The target is a WXG100 family type VII secretion target from Promicromonosporaceae.

Target sequence: MTGDMLGLDIEAVREMANVLRQQAEEVRSTVQDITAQLGETEWMGPDADQFEEEWTNTHASKLNEIAAALENFAGTAEANAAEQEGTSSSL

Starting antibody Fv, numbered sequentially along each chain: VH: EVQLVQSGAEVKKPGSSVKVSCKASGGSIVSKAVSWVRQAPGQGLEWMGGIQASLGVLNYAQKFQGRVTITADESTSTAYMELSSLRSEDTAVYYCARPVVTGGELRESWGQGTLVTVSS VL: NFMLTQPHSVSESPGKTVTISCTRSSGSIQSRFIYWYQQRPGSAPTTVIYRDDKRPSGVPDRFSGSIDSSSNSASLTISGLKTEDEADYYCQSKTKKLLGRVFGGGTKLTVL

Co-folded model of the target and the binder:
């Protein structure tokens, strides 16, 4: 049945959106864990100093941008699923 | 290029508070460190505190712990420093600063400074 | 939890060389990068040296930074002094706290 196939696709798309959100949360958690470890670790010297600066001002920001991209894609997928569900209901 | 524009000069009474703003033109205020540094007349630079808001990092110099509050607002691209229980020795120019990384070079962008005068 | 100590003032003639010292009171000078800032009257500081010895583009090559581990100090050296080099100079290092900074007391350079 056409409705059953569209309904199955809708459920798969919503599950993908959930996975994307979960992965975004894990990326953000990784950023927080590394940041906390930098604040607590006595890693000294030029290499440590440079990593801390690059982490604080560049790398962490790029990882958070990736998390935001995953969240945006999840939001797009959910919006598409909701629109499809509305179309299928009126058929 | 990122520019930091600070709020205008203020004249305050002892015991009051002041809140200085620092707005970034171009780029995010929450994605890089923002330092607050003051300079009393004829004196050197003194670090007050810093924030990297997207990481939840906020630290104050011990001297100002309990009197200073540093925040950032992503929606307005503005950082704030509030200093309470003002005294005459808090008369200073207050600066915000953040790193600028271009082609592997590291510089800082500094706001123009905000003169806060505490009349005694 | 350390201090950076600079001479209060230095002076030298145009065309000559001056060195401004920055001595760390405890812990190794090598544990954190040293930065140098120039501040002209009425202006915000600008970076002249980052990461011990590196110059941003636009800073004249007569500015150089160095580290001396044996004296636990950093130095800013300005050769071929020009009257426009007359300014206050600050060294700065990071502390153990994330984003923590310590500035030296500053050095007034007079070009006679």
């Amino acid at each position: 049945m056409t409705g059953d196939m569209l309904g199955l696709d809708i459920e798969a798309v919503r599950e993908m959106a959930n996975v994307l959100r979960q992965q975004a949360e894990e990326v953000r958690s990784t950023v927080q864990d590394i940041t906390a470890q930098l604040g607590e670790t006595e890693w000294m010297g030029p290499d440590a100093d440079q990593f801390e600066e690059e982490w604080t001002n560049t790398h962490a920001s790029k990882l958070n941008e990736i998390a935001a991209a995953l969240e945006n894609f999840a939001g797009t997928a959910e919006a598409n699923a909701a629109e499809q569900e509305g179309t299928s209901s009126s058929l | 290029e990122v520019q930091l524009v600070q709020s205008g000069a203020e004249v305050k009474k002892p015991g009051s508070s002041v809140k200085v703003s620092c707005k970034a033109s171009g780029g995010s205020i929450v994605s890089k460190a923002v330092s607050w540094v003051r300079q009393a007349p004829g004196q050197g630079l003194e670090w007050m505190g810093g924030i990297q808001a997207s990481l939840g990092v906020l630290n104050y110099a011990q001297k100002f712990q309990g009197r200073v509050t540093i925040t950032a607002d992503e929606s307005t691209s503005t950082a704030y420093m509030e200093l309470s229980s003002l005294r005459s020795e808090d008369t200073a120019v207050y600066y915000c600063a953040r790193p600028v990384v271009t082609g592997g070079e590291l510089r800082e962008s500094w706001g123009q400074g905000t003169l806060v005068t505490v009349s005694s | 939890n350390f201090m950076l100590t600079q001479p209060h003032s230095v002076s030298e003639s145009p065309g000559k060389t001056v060195t401004i010292s920055c001595t760390r009171s405890s812990g190794s000078i090598q544990s954190r990068f040293i930065y140098w800032y120039q501040q002209r009257p009425g202006s915000a500081p600008t970076t002249v040296i980052y990461r011990d010895d590196k110059r941003p583009s636009g800073v004249p090559d007569r500015f150089s930074g160095s580290i001396d581990s044996s004296s636990n100090s950093a130095s800013l050296t300005i050769s071929g002094l020009k009257t426009e080099d007359e300014a206050d100079y600050y060294c700065q290092s990071k502390t153990k706290k994330l984003l923590g900074r310590v500035f030296g007391g500053g050095t007034k350079l007079t070009v006679l």

All structures and binding changes here are computed by a model, not measured.

## Round 1: K32H + S31D

We begin with heavy-chain K32H + light-chain S31D. The lysine, in CDR-H1, hydrogen-bonds to the backbone of target N57. The serine, in CDR-L1, rests against target M44 and shares a backbone hydrogen bond with G45.

The pair is predicted to make a tighter binder and becomes the template, the best design so far. All those contacts survive, and the histidine also lies against N57. That added packing may help, but the two swaps cannot be separated.

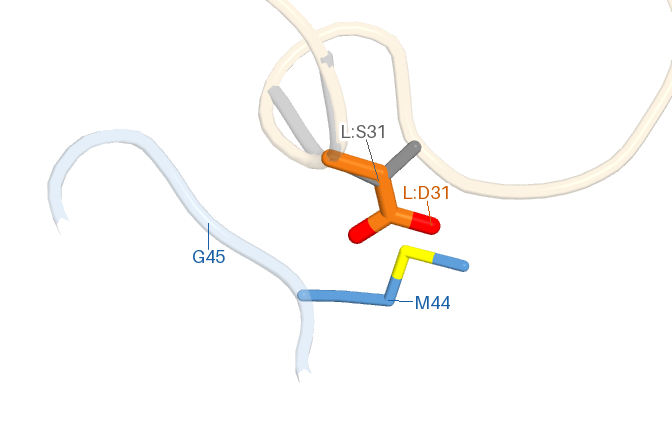
Light-chain S31D beside target M44 and G45, with the old side chain gray, the new one orange and the target blue. Throughout, dashed lines are the polar contacts of just the one model drawn; the text goes by what most predictions agree on, which may be fewer bonds.

## Round 2: L55F + K96R

Next is heavy-chain L55F + light-chain K96R. The CDR-H2 leucine sits against target T35 and A60, and the CDR-L3 lysine forms a salt bridge with target E42.

On this prediction, binding would be far weaker, so the template stays. No reliable bound structure emerges, leaving no contacts to show which swap is responsible.

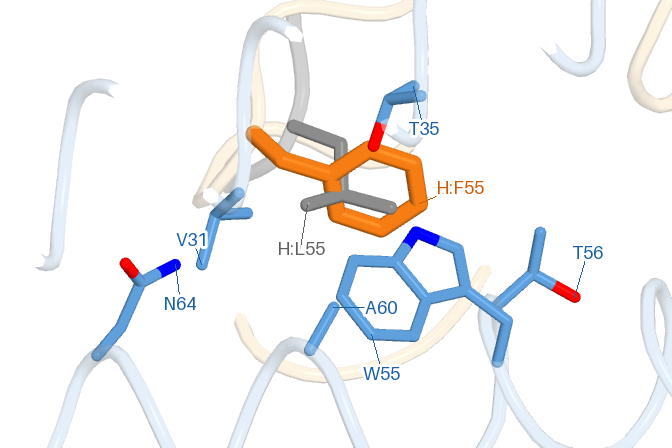
Heavy-chain L55F near target V31, T35, T56 and A60.

## Round 3: L55H

Heavy-chain L55H changes only the leucine that meets target T35 and A60.

Once it is in the sequence, affinity is expected to be lower, and we keep leucine. Histidine trades T35 for target V31 and bonds to the T56 backbone, while several contacts elsewhere rearrange. A polar ring probably suits this small nonpolar patch less well than an aliphatic side chain.

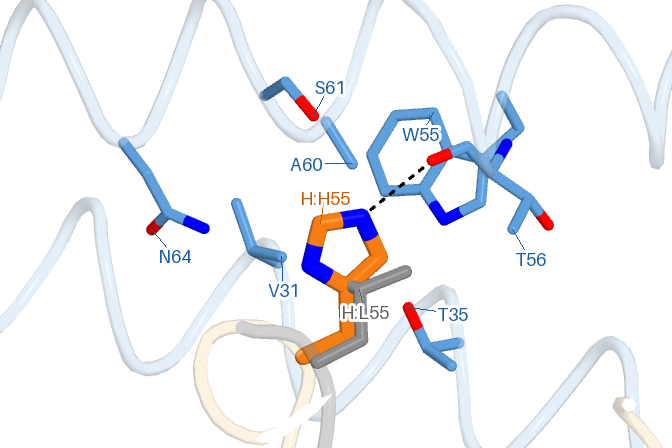
Heavy-chain L55H among target V31, T35, T56 and A60.

## Round 4: R51G + L98V

Light-chain R51G + L98V shortens two side chains. The CDR-L2 arginine leans on target Q50 and pairs with E53, while the CDR-L3 leucine touches target G39 and E52.

In the model, this makes a looser binder than the template, so neither swap stays. Glycine has no lasting contact, and valine touches target L38 and E52. Losing a positive charge against an acidic helix is a plausible cause, though valine may contribute.

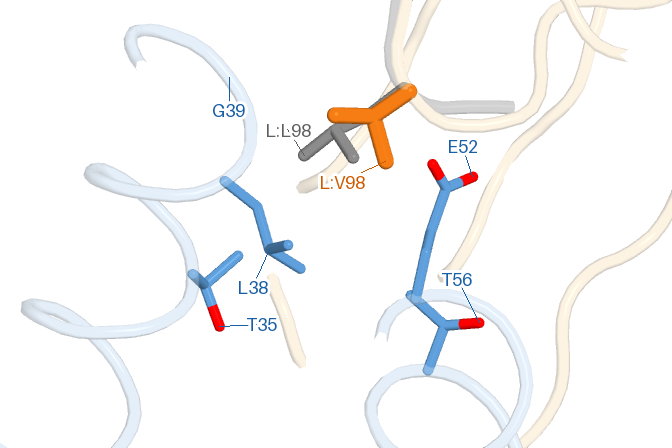
Light-chain L98V near target L38, G39 and E52.

## Round 5: S31D

Heavy-chain S31D replaces a CDR-H1 serine that only grazes target T56, N57 and S61.

Predicted binding would be about the same, and the template stands. Aspartate settles against S61, but two contacts fade elsewhere, perhaps cancelling any gain.

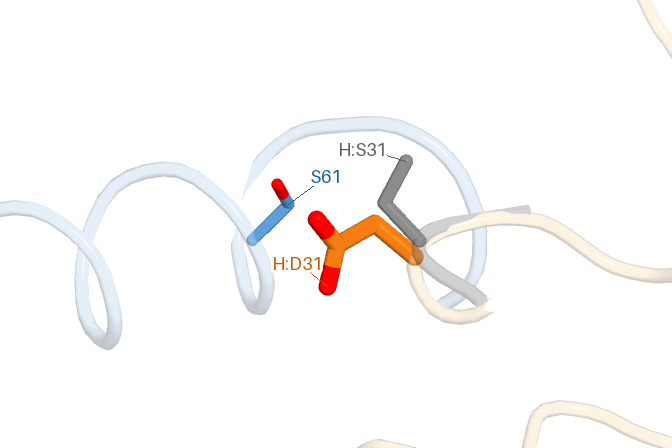
Heavy-chain S31D beside target S61.

## Round 6: H32M

Heavy-chain H32M removes the histidine that lies against target N57 and bonds to its backbone.

With methionine in place, computed affinity is essentially unchanged, and histidine stays. Methionine merely brushes target T56 and N57, which suggests that the histidine's contacts are not essential.

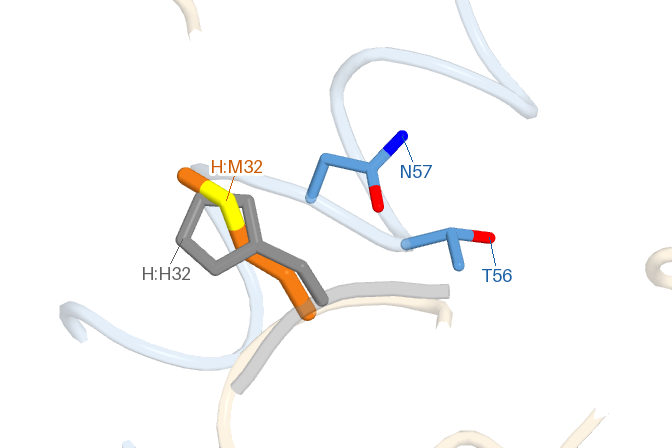
Heavy-chain H32M beside target T56 and N57.

## Round 7: L98Y

Light-chain L98Y puts an aromatic ring where leucine meets target G39 and E52.

This swap is predicted to make a tighter binder, and it enters the template. Tyrosine gives up G39, keeps E52 and reaches target T56, both resting on it and hydrogen-bonding to it. The likely advantage is a broad packing surface tipped with a hydroxyl, well suited to a polar helix face.

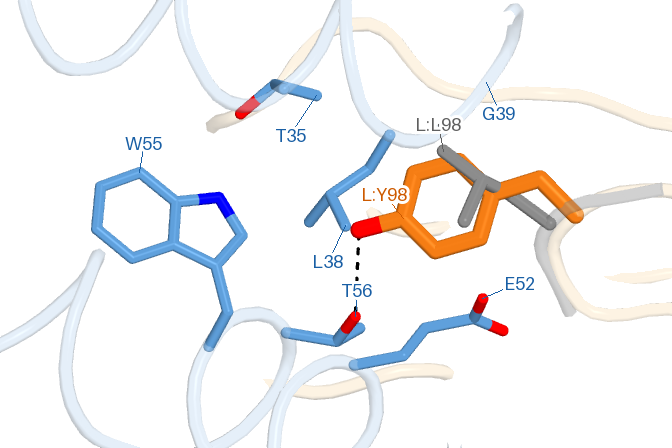
Light-chain L98Y near target G39, E52 and T56.

## Round 8: S31H + Y98L

Heavy-chain S31H + light-chain Y98L changes the serine skimming target T56, N57 and S61, along with the tyrosine holding target E52 and T56.

On this prediction, binding would be weaker, so both swaps are dropped. Histidine touches S61, while leucine returns to target G39 and E52 without the T56 bond. Given round 7, losing tyrosine is the simplest explanation, although the histidine's effect is not isolated.

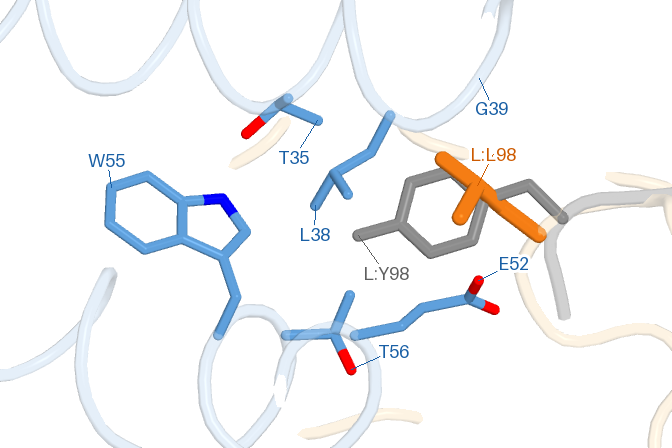
Light-chain Y98L near target G39, E52 and T56.

## Round 9: Q30E

Light-chain Q30E adds a charge in CDR-L1, where glutamine hardly reaches target G45 and P46.

Once it is made, affinity is expected to stay about level, and we retain glutamine. Glutamate is just as peripheral, probably too far out for its charge to matter.

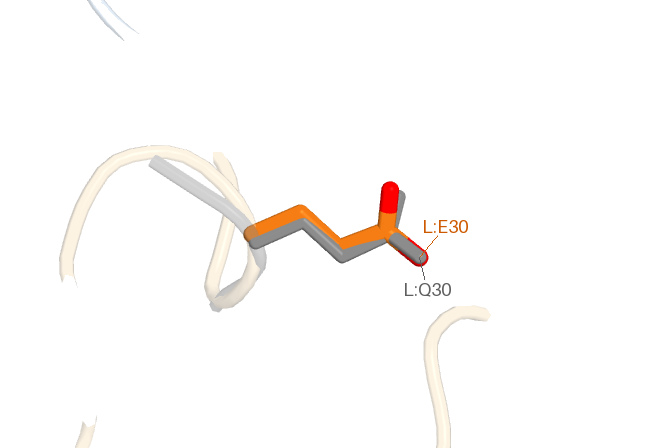
Light-chain Q30E, with no target residue close enough to draw.

## Round 10: P99D + K94E

Now take heavy-chain P99D + light-chain K94E. The CDR-H3 proline rests on target N57. The CDR-L3 lysine forms salt bridges with target D49 and E52 and bonds to the D49 backbone.

The modelled result is a far looser binder with no dependable bound structure, and the template holds. Reversing a charge beside two acids probably causes repulsion, but losing proline may also be costly.

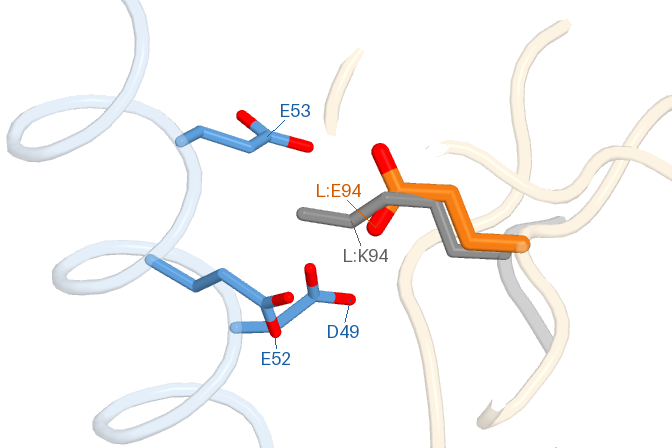
Light-chain K94E near target D49, E52 and E53.

## Round 11: P99L

Heavy-chain P99L alters just the proline against target N57.

On this prediction, binding would be much weaker, so proline stays. Leucine finds no stable contact. Heavy-chain V100 and V101 engage N57 instead, while heavy-chain A33, Q52 and L106 lose contacts with target N57, T56 and E53, respectively. Proline's rigid ring may set a loop shape on which its neighbours depend.

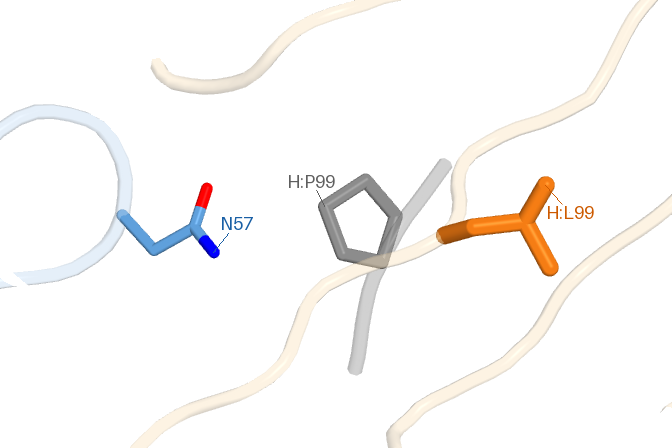
Heavy-chain P99L beside target N57.

## Round 12: F33H

Light-chain F33H exchanges rings in CDR-L1. Phenylalanine covers target P46, D49 and Q50, and its backbone bonds to D49.

With this swap, expected affinity is about unchanged, and we keep phenylalanine. Histidine loses Q50 but retains the rest and adds a hydrogen bond to the P46 backbone, apparently an even trade.

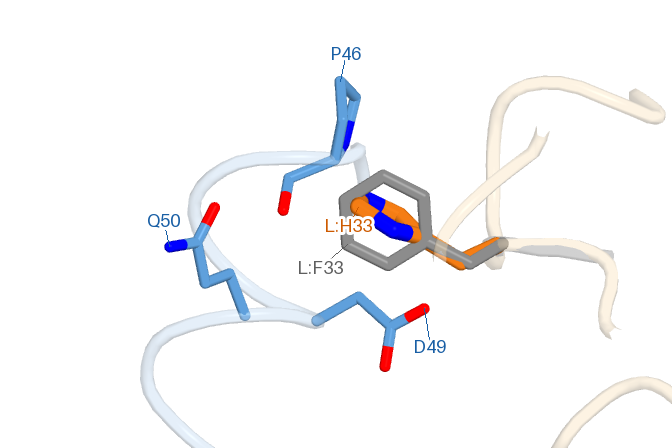
Light-chain F33H beside target P46, D49 and Q50.

## Round 13: Y98P

Light-chain Y98P replaces the tyrosine spanning target E52 and T56.

The model makes this a looser binder, so tyrosine remains. Proline scarcely reaches target G39 and E52, and light-chain K94 loses its salt bridge to E52. Like leucine and valine, proline seems to lack the reach and hydroxyl that engage T56.

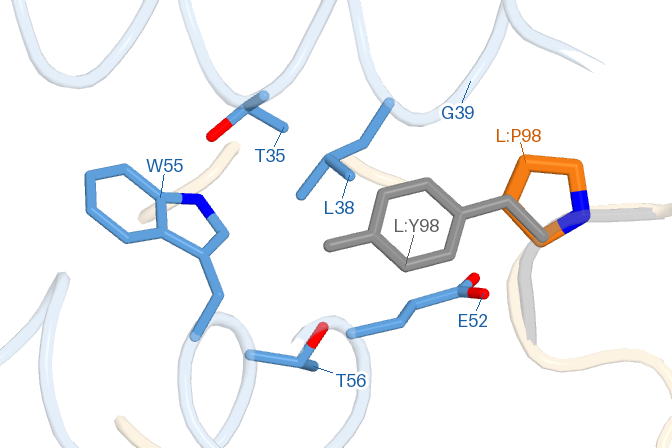
Light-chain Y98P near target G39, E52 and T56.

## Round 14: P99N

Heavy-chain P99N puts a small amide in place of the proline on target N57.

Predicted binding would be weaker, and the template is kept. Asparagine makes only glancing contact with N57, and new light-chain bonds to target D49 and E53 do not compensate. The penalty is milder than leucine's, but again suggests that proline's shape matters.

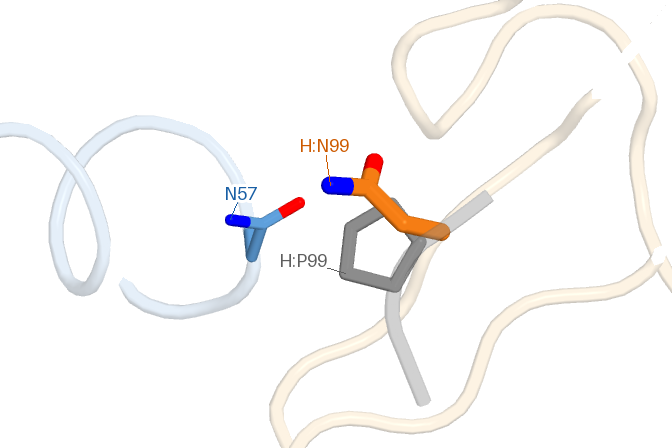
Heavy-chain P99N beside target N57.

## Round 15: S54E

Heavy-chain S54E lengthens a CDR-H2 residue that just brushes target Q32 and N64.

Once it is in the sequence, affinity is expected to be higher, and the swap joins the template. Glutamate lies along target S61 and N64 and hydrogen-bonds to both. Its length probably brings the carboxylate to donors that serine cannot reach.

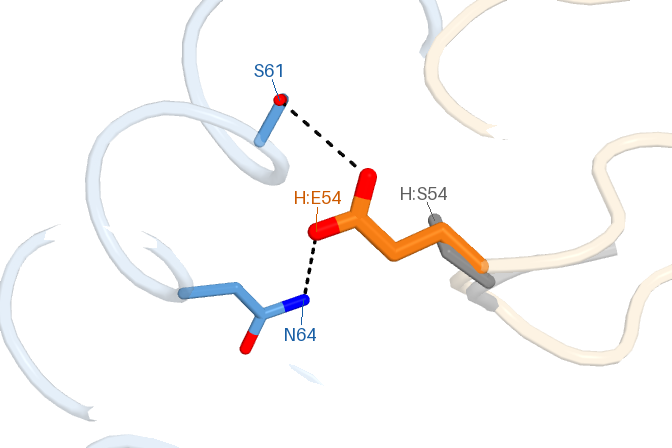
Heavy-chain S54E beside target S61 and N64.

## Round 16: R32Y + K94E

Light-chain R32Y + K94E changes two basic residues. The CDR-L1 arginine pairs with target E52, and the lysine with target D49 and E52.

Together they are predicted to make a much looser binder, and neither is kept. The antibody shifts, tyrosine only skims target M44 and D49, and heavy-chain E54 loses its bond to target S61. The new glutamate sits close to D49, suggesting repulsion, although K94E is never tested alone.

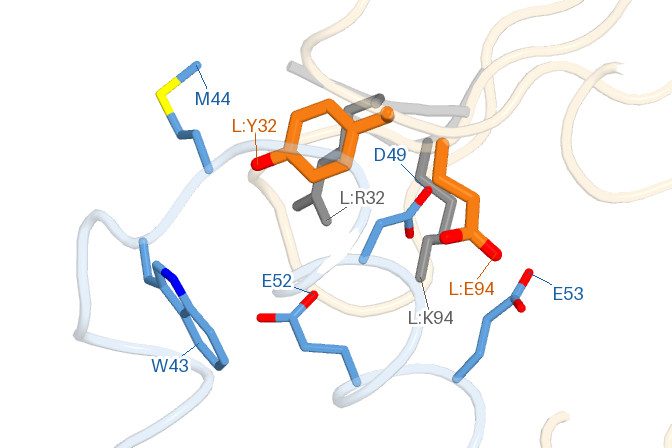
Light-chain R32Y + K94E near target M44, D49 and E52.

## Round 17: L106G + R32H

Heavy-chain L106G + light-chain R32H replaces a CDR-H3 leucine lying against target E53 and the arginine paired with target E52.

On this prediction, binding would be stronger, and both swaps are carried forward. Glycine makes no persistent contact, while histidine rests on target D49 and hydrogen-bonds to it. On the light chain, Y35 gains a bond to target E53, Y98 reaches target L38, and K94 trades its D49 salt bridge for packing. Smaller side chains may let their neighbours settle, but neither swap can take the credit alone.

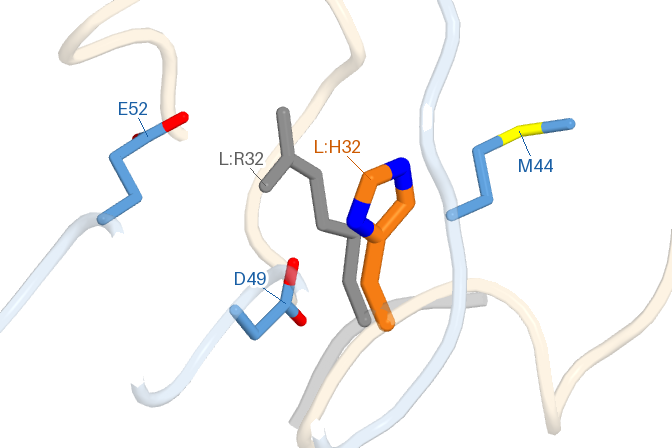
Light-chain R32H near target M44, D49 and E52.

## What the predictions favor

The best design carries heavy-chain K32H + S54E + L106G and light-chain S31D + R32H + L98Y. It is predicted to bind far better than the start, with a confidently modelled interface.

Final sequence: VH: EVQLVQSGAEVKKPGSSVKVSCKASGGSIVSHAVSWVRQAPGQGLEWMGGIQAELGVLNYAQKFQGRVTITADESTSTAYMELSSLRSEDTAVYYCARPVVTGGEGRESWGQGTLVTVSS VL: NFMLTQPHSVSESPGKTVTISCTRSSGSIQDHFIYWYQQRPGSAPTTVIYRDDKRPSGVPDRFSGSIDSSSNSASLTISGLKTEDEADYYCQSKTKKYLGRVFGGGTKLTVL

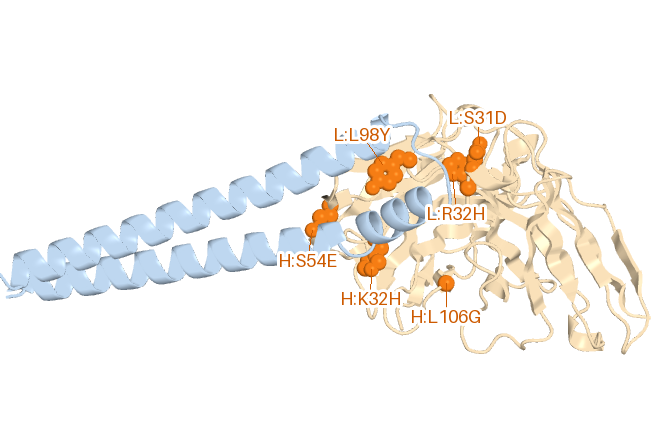
The final complex, with the target pale blue, the binder pale orange and side chains that differ from the start as orange spheres.

Against the target's acidic surface, the predictions favor well-placed positive charges and hydrogen-bond donors. Light-chain R51 pairs with target E53 and E54, light-chain K94 with target E52, and light-chain K96 with target E42. Not every salt bridge is needed, since the best design has histidine at light-chain 32. Rings supply packing: tyrosine at light-chain 98 reaches target T56, and phenylalanine or histidine serves at light-chain 33.

On the heavy chain, the predictions favor proline at 99 against target N57, leucine at 55 against target T35 and A60, and glutamate at 54 to reach target S61 and N64. Heavy-chain 31 and 32 and light-chain 30 tolerate the single swaps tried.

They disfavor replacing heavy-chain P99, putting histidine at heavy-chain 55 or shortening light-chain Y98. On evidence from paired swaps only, they also caution against phenylalanine at heavy-chain 55, removing light-chain R51 and placing an acid at light-chain 94.